# A nanobody against a Methylopila deaminase-reductase domain protein

The target was a bacterial bifunctional deaminase-reductase C-terminal domain-containing protein from Methylopila.

Target sequence: MPHIIYYAATSLDGRLAGPGDALAFLEALADPESYGDDAFEPFFDTVDAIVMGAKTFAVLQAAILADEADGWPYGDRRTIVMTRKDRIAPMAGAEVEAFAGTPRELAEALDAAGSGRVWLAGGGRLAGAFFDDDLVDEIVLTLVPTILGEGPALAEGSGIPLRDFGLKGATQGANSVALRYVRLR

Starting nanobody: EVQLVESGGGLVQAGGSLRLSCAASGFTVSLKNPTWYRQAPGKEREWVAAIRQPVYIFYADSVKGRFTISRDNSKNTVYLQMNSLKPEDTAVYYCNVRYYDSSNNRRNYWGQGTQVTVSS

Predicted complex (target, then binder):
């Protein structure tokens, strides 16, 4: 089975975004020196495949197009979009594919393909489904120093079983902290 | 070795526009966490625009709505489009990238800067 890492940033109250998927709060609050997720590059260099939900992919695609970038920021790193749709909109330079199965089915397919380390990029509903199947081995979480009160949660779903994680590291920035938790099995 | 080279500065009248470029070598084209800074004579260096992975973008209040940061992964280059320039935008503009070196130490890499002068 692949090693699946949920790598994300949230507000202090566990929100991935504001109401309506708004990311404007990052702009208003973050000094880039204070927010800086400098740990992402070393993490990403270890990643064999990326998994995200359809909504997360759409938000990312729209943000990239609005910034007039030529292409996908993750190069040819295999990216799976969890969706029931037959196809997804292509991105130039991206290795993106749709997958209509369950999280467990995807994990089995990735294992068979030799993908050792997988970045679960979100969002909260997809992450909740991965937690429900006990597929997440590691959580890396950056806490942004604000409260949102509403918006998409870090993990969403009903009846997700309690899953124990052990704290393996904490890295303090100026006004943020990055936490690393590993699944206790 | 990591190198950052800024270009595109110059003299421009108030209300005008300039596009700054930061060409990078020695690391991947995605330019992990680039930041544009500026330093006016006698002042502390201040950030003006930044990209943070995966696609987060930040602007200082003084430049919001006038400046746009972007990147071109195929050219390994970051841009700063500066519109509606004001005399207070006069400064040396620097490109900065935070990077983990081969010994896994966090480093800050700076270009040599490009001068922007906005006349009234």
């Amino acid at each position: 089975m692949p090693h699946i890492i949920y790598y994300a940033a949230t507000s202090l109250d566990g929100r991935l975004a504001g109401p309506g998927d708004a990311l404007a709060f990052l702009e208003a609050l973050a000094d880039p020196e204070s927010y800086g997720d400098d740990a992402f590059e070393p993490f990403f260099d270890t990643v064999d495949a990326i998994v995200m939900g359809a909504k997360t992919f759409a938000v990312l695609q729209a943000a990239i197009l609005a910034d007039e970038a030529d292409g996908w920021p993750y190069g040819d790193r295999r990216t799976i979009v969890m969706t029931r749709k037959d196809r997804i909109a292509p991105m130039a330079g991206a290795e993106v594919e749709a997958f209509a199965g369950t999280p467990r089915e995807l994990a089995e397919a990735l294992d068979a393909a030799g993908s050792g380390r997988v970045w679960l990029a979100g969002g909260g509903r997809l992450a909740g489904a991965f937690f429900d199947d006990d597929l997440v081995d590691e959580i890396v979480l950056t806490l942004v120093p604000t409260i949102l009160g509403e918006g998409p949660a870090l993990a969403e779903g009903s009846g997700i079983p309690l899953r124990d994680f052990g704290l393996k590291g904490a890295t303090q920035g100026a006004n943020s902290v990055a936490l690393r938790y590993v699944r206790l099995r | 070795e990591v190198q950052l080279v800024e270009s595109g500065g110059g003299l421009v009248q108030a209300g005008g526009s300039l596009r700054l470029s930061c060409a990078a070598s020695g690391f991947t084209v995605s330019l992990k966490n680039p930041t544009w800074y500026r330093q006016a004579p006698g002042k502390e260096r201040e950030w003006v625009a930044a990209i943070r992975q995966p696609v987060y973008i930040f602007y200082a209040d003084s430049v919001k709505g006038r400046f746009t940061i972007s990147r071109d992964n195929s050219k390994n280059t970051v841009y700063l489009q500066m519109n509606s320039l004001k005399p207070e935008d006069t400064a040396v503009y620097y490109c900065n990238v935070r990077y983990y070196d081969s010994s896994n130490n966090r480093r800050n890499y700076w270009g040599q800067g490009t001068q922007v002068t906005v006349s009234s």

The site comprised helices and loops, with a short piece of strand. It offered a largely nonpolar patch around target L26, P32 and Y35, an acidic run through E33, D37, D38 and E41, and a hydrophobic group made of F40, F44, L60, P73 and Y74.

All structures and outcomes here were predicted computationally, and none was checked by experiment. Residues are numbered sequentially along each chain, without an antibody numbering scheme.

## Across the CDR loops

Trial 1 tried Y99V in CDR3, and predicted binding held about steady. Neither the starting design nor the variant could be placed confidently on the target, so no contacts could show what trading a phenol ring for a small branched side chain had done. The starting design remained the current lead.

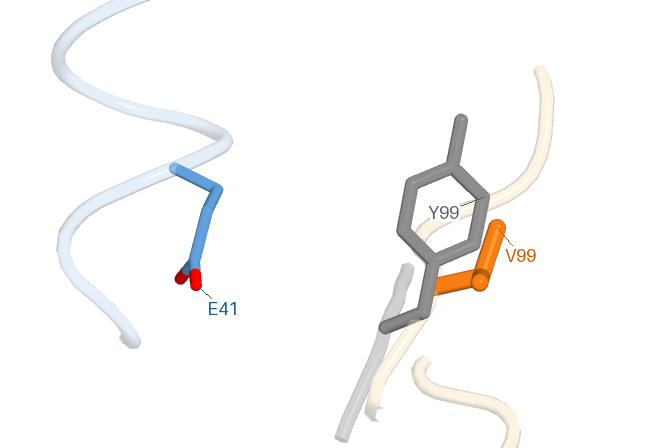
Y99V near target E41, with the old side chain in gray, the new one in orange and the target in blue. These views use one predicted model apiece and draw its polar contacts as dashes; only those that persist from model to model count as bonds in the text.

In trial 2, the CDR2 swaps R52E and Y56M probably left the binder holding the target less tightly, by the model's estimate. One reversed a charge and the other replaced a ring with a flexible thioether. Their effects could not be separated, and neither was kept.

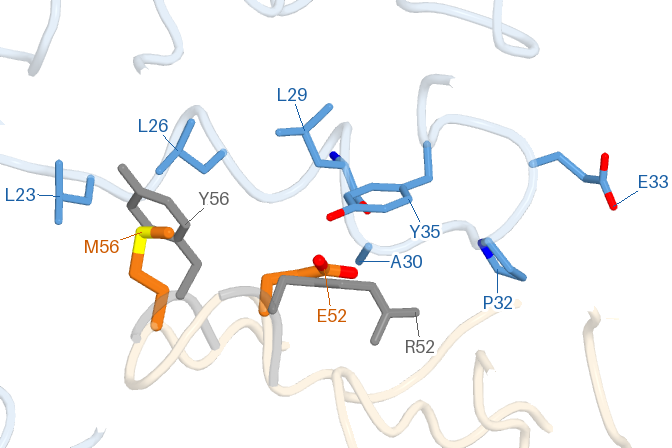
R52E and Y56M with target L23, L26, P32, E33 and Y35.

With F58I in CDR2, trial 3, engagement was predicted to be impaired. Isoleucine kept the position hydrophobic but gave up the flat aromatic face. That hinted that a ring mattered here, although there was no reliable pose to check it against.

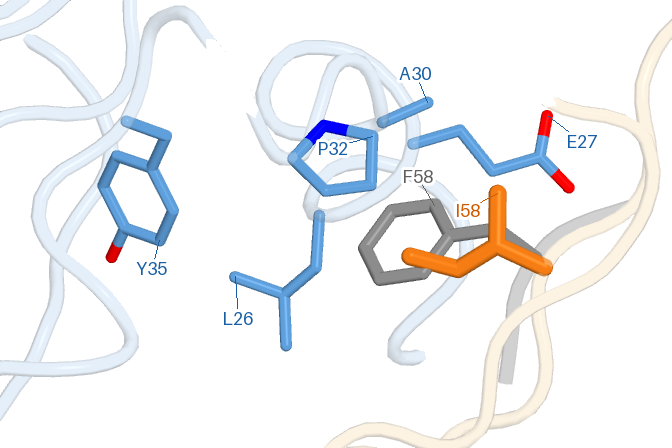
F58I with target L26, E27, A30, P32 and Y35.

With S30A in place in CDR1, computed binding stayed about level in trial 4. The swap removed only a hydroxyl, the docking remained uncertain, and serine was retained.

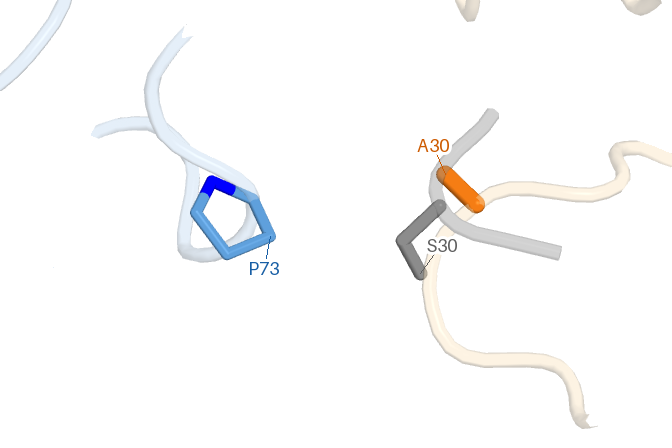
S30A beside target P73.

Trial 5 tried N104G in CDR3, and modelled binding hardly moved. Glycine removed an amide and allowed more backbone freedom, but no dependable binding mode emerged, and the swap was dropped.

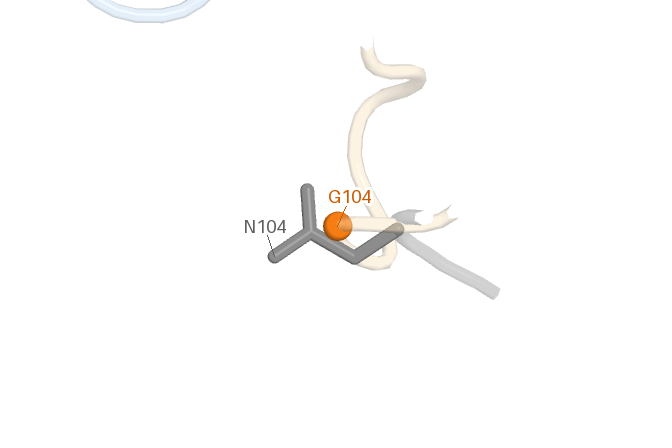
N104G, with the old binder laid onto the new pose and no target residue close enough to draw.

## CDR2, its neighbours and the patch around target P32

In trial 6, F58W was predicted to leave the binder holding the target more tightly, and it became the current lead. The nanobody now had a well-defined pose, with W58 lying against target L26, E27, P32 and Y35 and hydrogen bonding to the L26 backbone. An indole offers a broader face than a phenyl ring, plus an NH donor, and either could have helped seat CDR2.

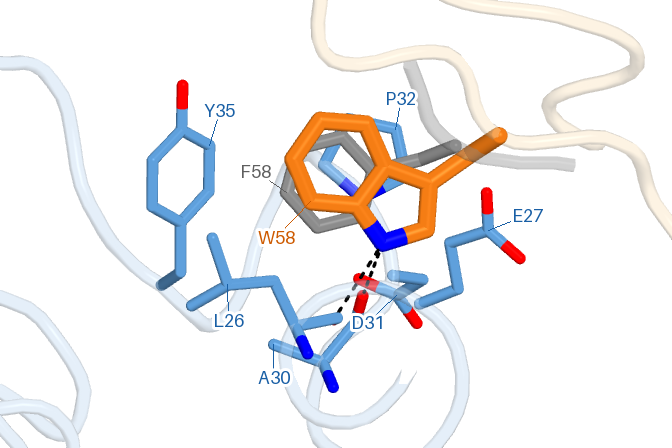
F58W among target L26, E27, P32 and Y35.

Adding Y99L in trial 7 was expected to impair engagement. Binder Y99 had made no consistent contact with the target, yet the pose became unreliable with leucine there. The contacts did not explain the loss.

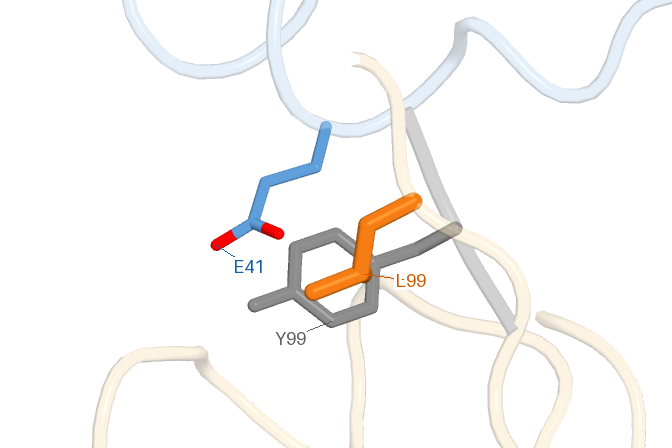
Y99L near target E41.

With T35F in CDR1 and W58Y in CDR2, predicted binding fell in trial 8. Binder T35 had had no steady partner, whereas W58 had covered the nonpolar patch. The variant could not be placed with confidence. Tyrosine's smaller ring and differently positioned donor were plausible causes, but the pair did not isolate them.

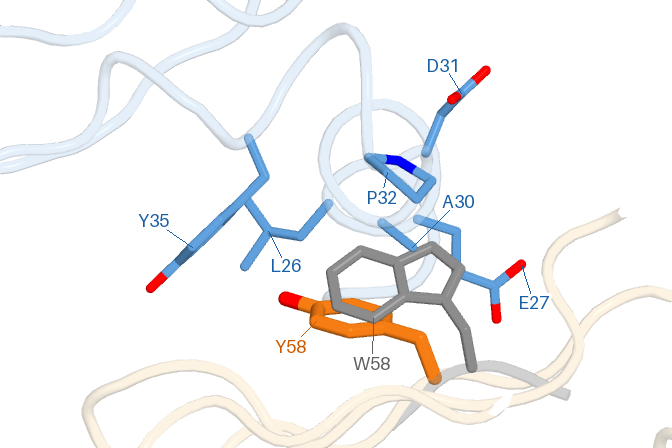
W58Y with target L26, E27, P32 and Y35.

Trial 9 tried R52V in CDR2 with R98N in CDR3, and computed binding dropped sharply. Binder R52 had hydrogen bonded to the backbone of target P32 and leaned on Y35, while binder R98 had formed a salt bridge with target D37. No clear pose survived. Removing two positive charges beside an acidic surface may have been costly, though neither swap could be blamed alone.

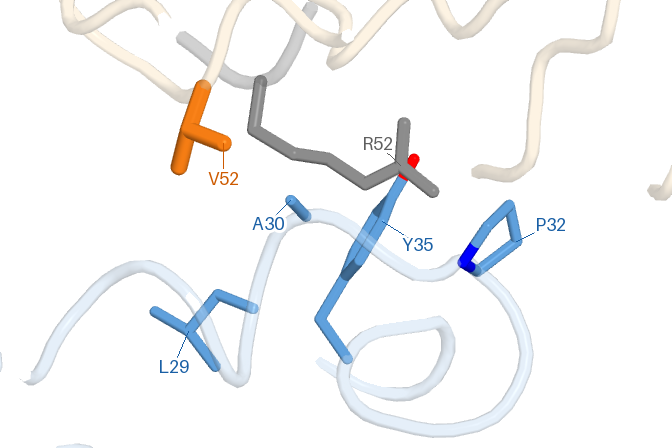
R52V with target L29, A30, P32 and Y35.

In trial 10, T35F and R52I left modelled binding about as tight as before. Binder I52 gave up arginine's hydrogen bond but rested against target P32 and Y35, and the new F35 reached target P32, E33 and G36. Framework W47 picked up target E33, while binder W58 lost touch with target E27. The added packing may have balanced the losses, and the current lead was unchanged.

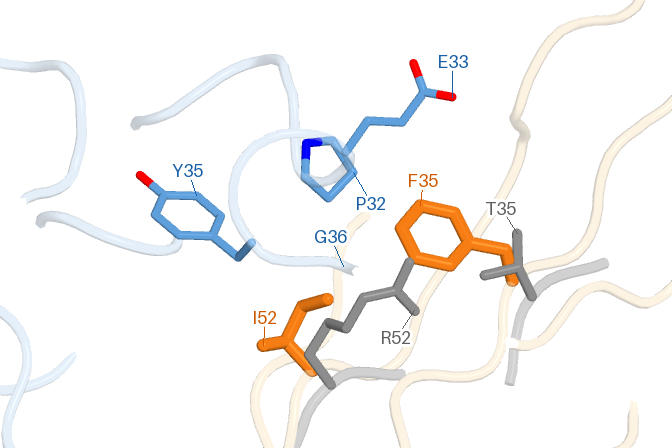
R52I and T35F with target P32, E33, Y35 and G36.

When the binder took on R52L alone in trial 11, its predicted engagement was impaired. Leucine could not supply arginine's hydrogen bond to the target P32 backbone, and the placement became uncertain. In this background, a nonpolar residue at position 52 may have needed help from elsewhere.

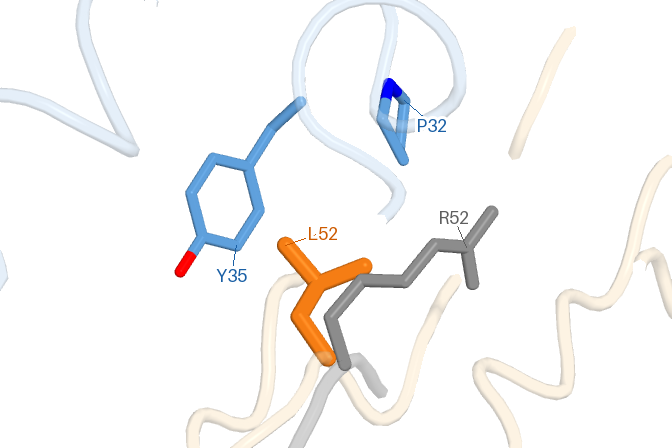
R52L beside target P32 and Y35.

With D101V in CDR3, trial 12, computed binding fell steeply and the pose lost its definition. Binder D101 had only grazed target P42, too little to account for the drop. The aspartate may have supported the loop's own shape, which a β-branched hydrophobic residue could disturb.

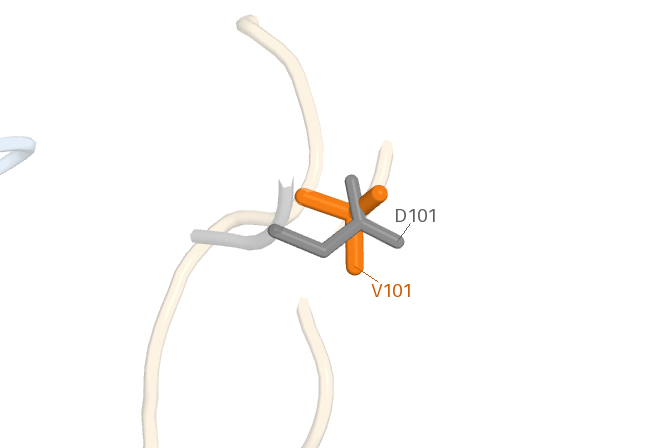
D101V, with the variant laid onto the earlier design's pose and no target residue close enough to draw.

Trial 13 tried S30N in CDR1, and binding dropped in the model. Serine had sat against target P73, and the asparagine variant had no trustworthy pose. Since alanine had been tolerated, albeit in the starting design, the extra bulk was a reasonable suspect.

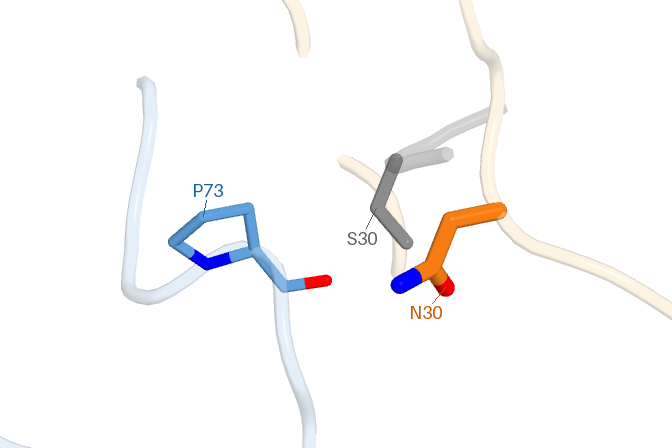
S30N near target P73, with the variant laid onto the earlier design's pose.

In trial 14, W58N was predicted to loosen the binder's hold. Asparagine could still donate a hydrogen bond, but was too small to span target L26, E27, P32 and Y35 as the indole had, and the docking became doubtful. Together with the other swaps at position 58, this suggested a need for a broad aromatic surface.

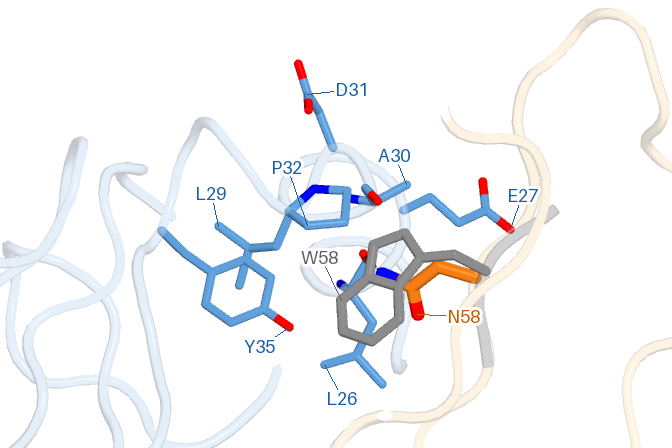
W58N among target L26, E27, L29, P32 and Y35.

## The acidic run from target D37 to E41

With K32N in CDR1, trial 15, predicted engagement was greatly enhanced, and the swap joined F58W in the current lead. Lysine had lain against target E41 and formed a salt bridge with it; asparagine made a hydrogen bond instead. Binder T28 now also bonded to E41 through both backbone and side chain, and binder L31 reached target F40, although binder Y100 lost its contact with target D37.

Giving up a salt bridge on an acidic target might have looked unpromising. The shorter side chain probably let CDR1 settle closer, exchanging a flexible charge pair for well-directed hydrogen bonds and hydrophobic packing.

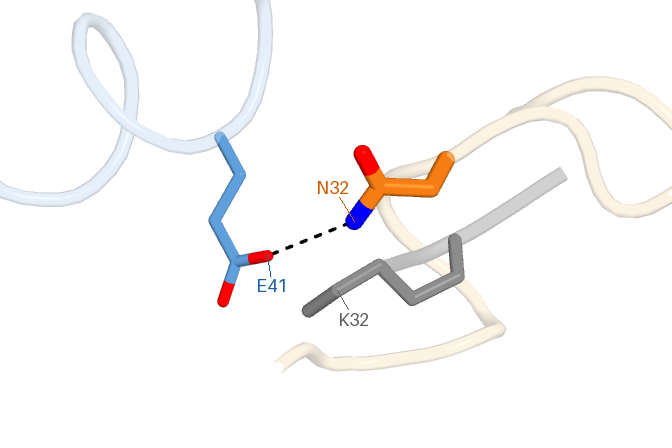
K32N beside target E41.

With R106Y in CDR3, modelled binding stayed about level in trial 16. Arginine's salt bridge to target D37 gave way to a ring lying along D37, D38 and A39, with hydrogen bonds to the D38 and A39 backbone. Binder Y99 also gained a hydrogen bond to target E41, and binder Y100 met target P42. These gains apparently only offset the lost charge pair, so arginine stayed.

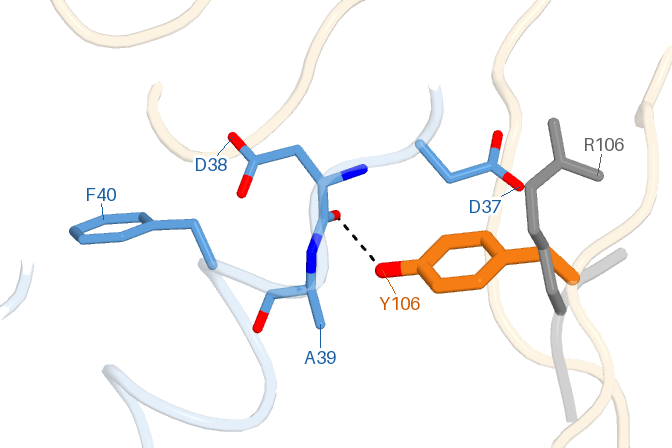
R106Y with target D37, D38, A39 and F40.

## Around target Y35, F40 and Y74

Trial 17 tried F27W in CDR1 with P54L in CDR2, and predicted binding dropped a long way. Binder F27 had just brushed target E41, and tryptophan found no lasting contact. Binder P54 had rested on target L60, whereas leucine lay among target F40, F44, P73 and Y74 in a shifted pose.

Binder V55 gained target I64 and P73, and binder R52 bonded to the target A30 backbone. However, CDR1 lost its hydrogen bonds from T28 to target E41 and from S30 to the target P73 backbone. That loss seemed to outweigh the new packing, though either swap could have caused it.

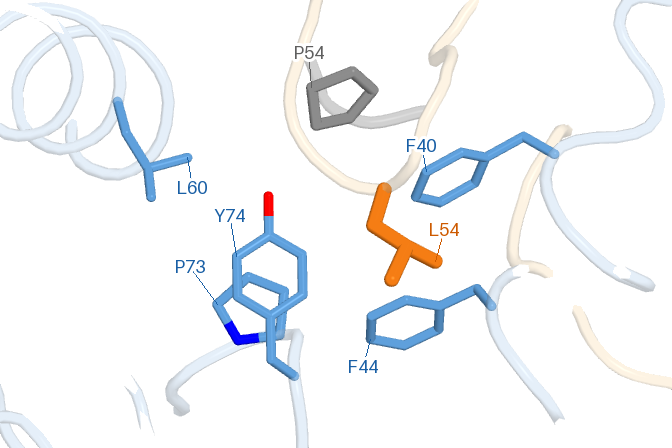
P54L among target F40, F44, L60, P73 and Y74.

In trial 18, R52L and Y99L together were predicted to tighten binding, and both entered the current lead. By then binder R52 had been lying on target Y35 and pairing with D38; leucine instead covered P32 and Y35, nonpolar rings that suited it. Binder Y99 had rested against target E41, while L99 only skimmed D38.

Elsewhere, binder N33 gained a hydrogen bond to the target D37 backbone, and binder P54 reached target P73 and Y74. In exchange, the binder lost I57's backbone hydrogen bond to target E27, W58's contact with target Y35 and R98's salt bridge to target D37. Each swap had been unfavorable alone, before K32N. The reversal could have come from their pairing or from the altered CDR1, and the trials did not distinguish these.

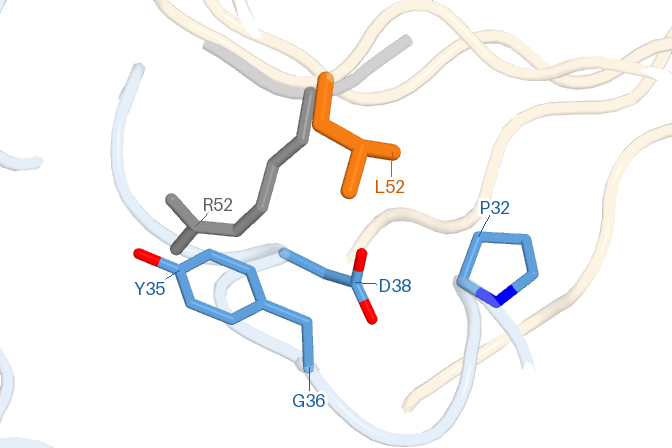
R52L with target P32, Y35, G36 and D38.

## The whole interface

The best design carried K32N, R52L, F58W and Y99L. It had a confident pose and was predicted to bind far better than the start.

Final nanobody: EVQLVESGGGLVQAGGSLRLSCAASGFTVSLNNPTWYRQAPGKEREWVAAILQPVYIWYADSVKGRFTISRDNSKNTVYLQMNSLKPEDTAVYYCNVRLYDSSNNRRNYWGQGTQVTVSS

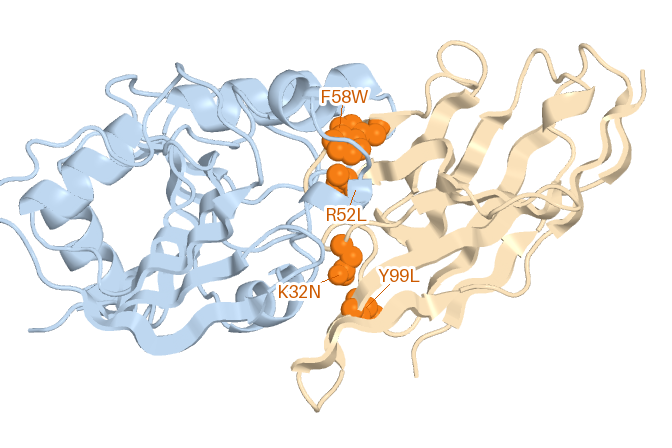
The final complex, with the target in pale blue, the binder in pale orange and the side chains that differ from the start as orange spheres.

On the patch around target P32, the predictions favored a broad aromatic residue at binder position 58, where tryptophan ended against target L26, L29, D31 and P32. Binder W47, A50 and L52 also gathered around that proline, and binder Y56 covered target P19, A22 and L26. Leucines at 52 and 99 were favored only together, with N32 present.

At target E41, they favored a short, neutral hydrogen-bonding side chain at binder position 32, supported by T28. Nearby, binder L31 met target F40, F44 and Y74, a small residue at 30 fitted against target P73, and the compact P54 and V55 covered target L60.

Along the acidic run, the favored design kept positive charge in CDR3, with R98 pairing with target D38 and R106 with target E33 and D38. Binder N33 and Q53 added hydrogen bonds there.

The predictions argued against a smaller side chain at 58, asparagine at 30, valine in place of D101, and the pairs R52E with Y56M, R52V with R98N, and F27W with P54L. Extra packing did not appear worth the loss of CDR1's hydrogen bonds.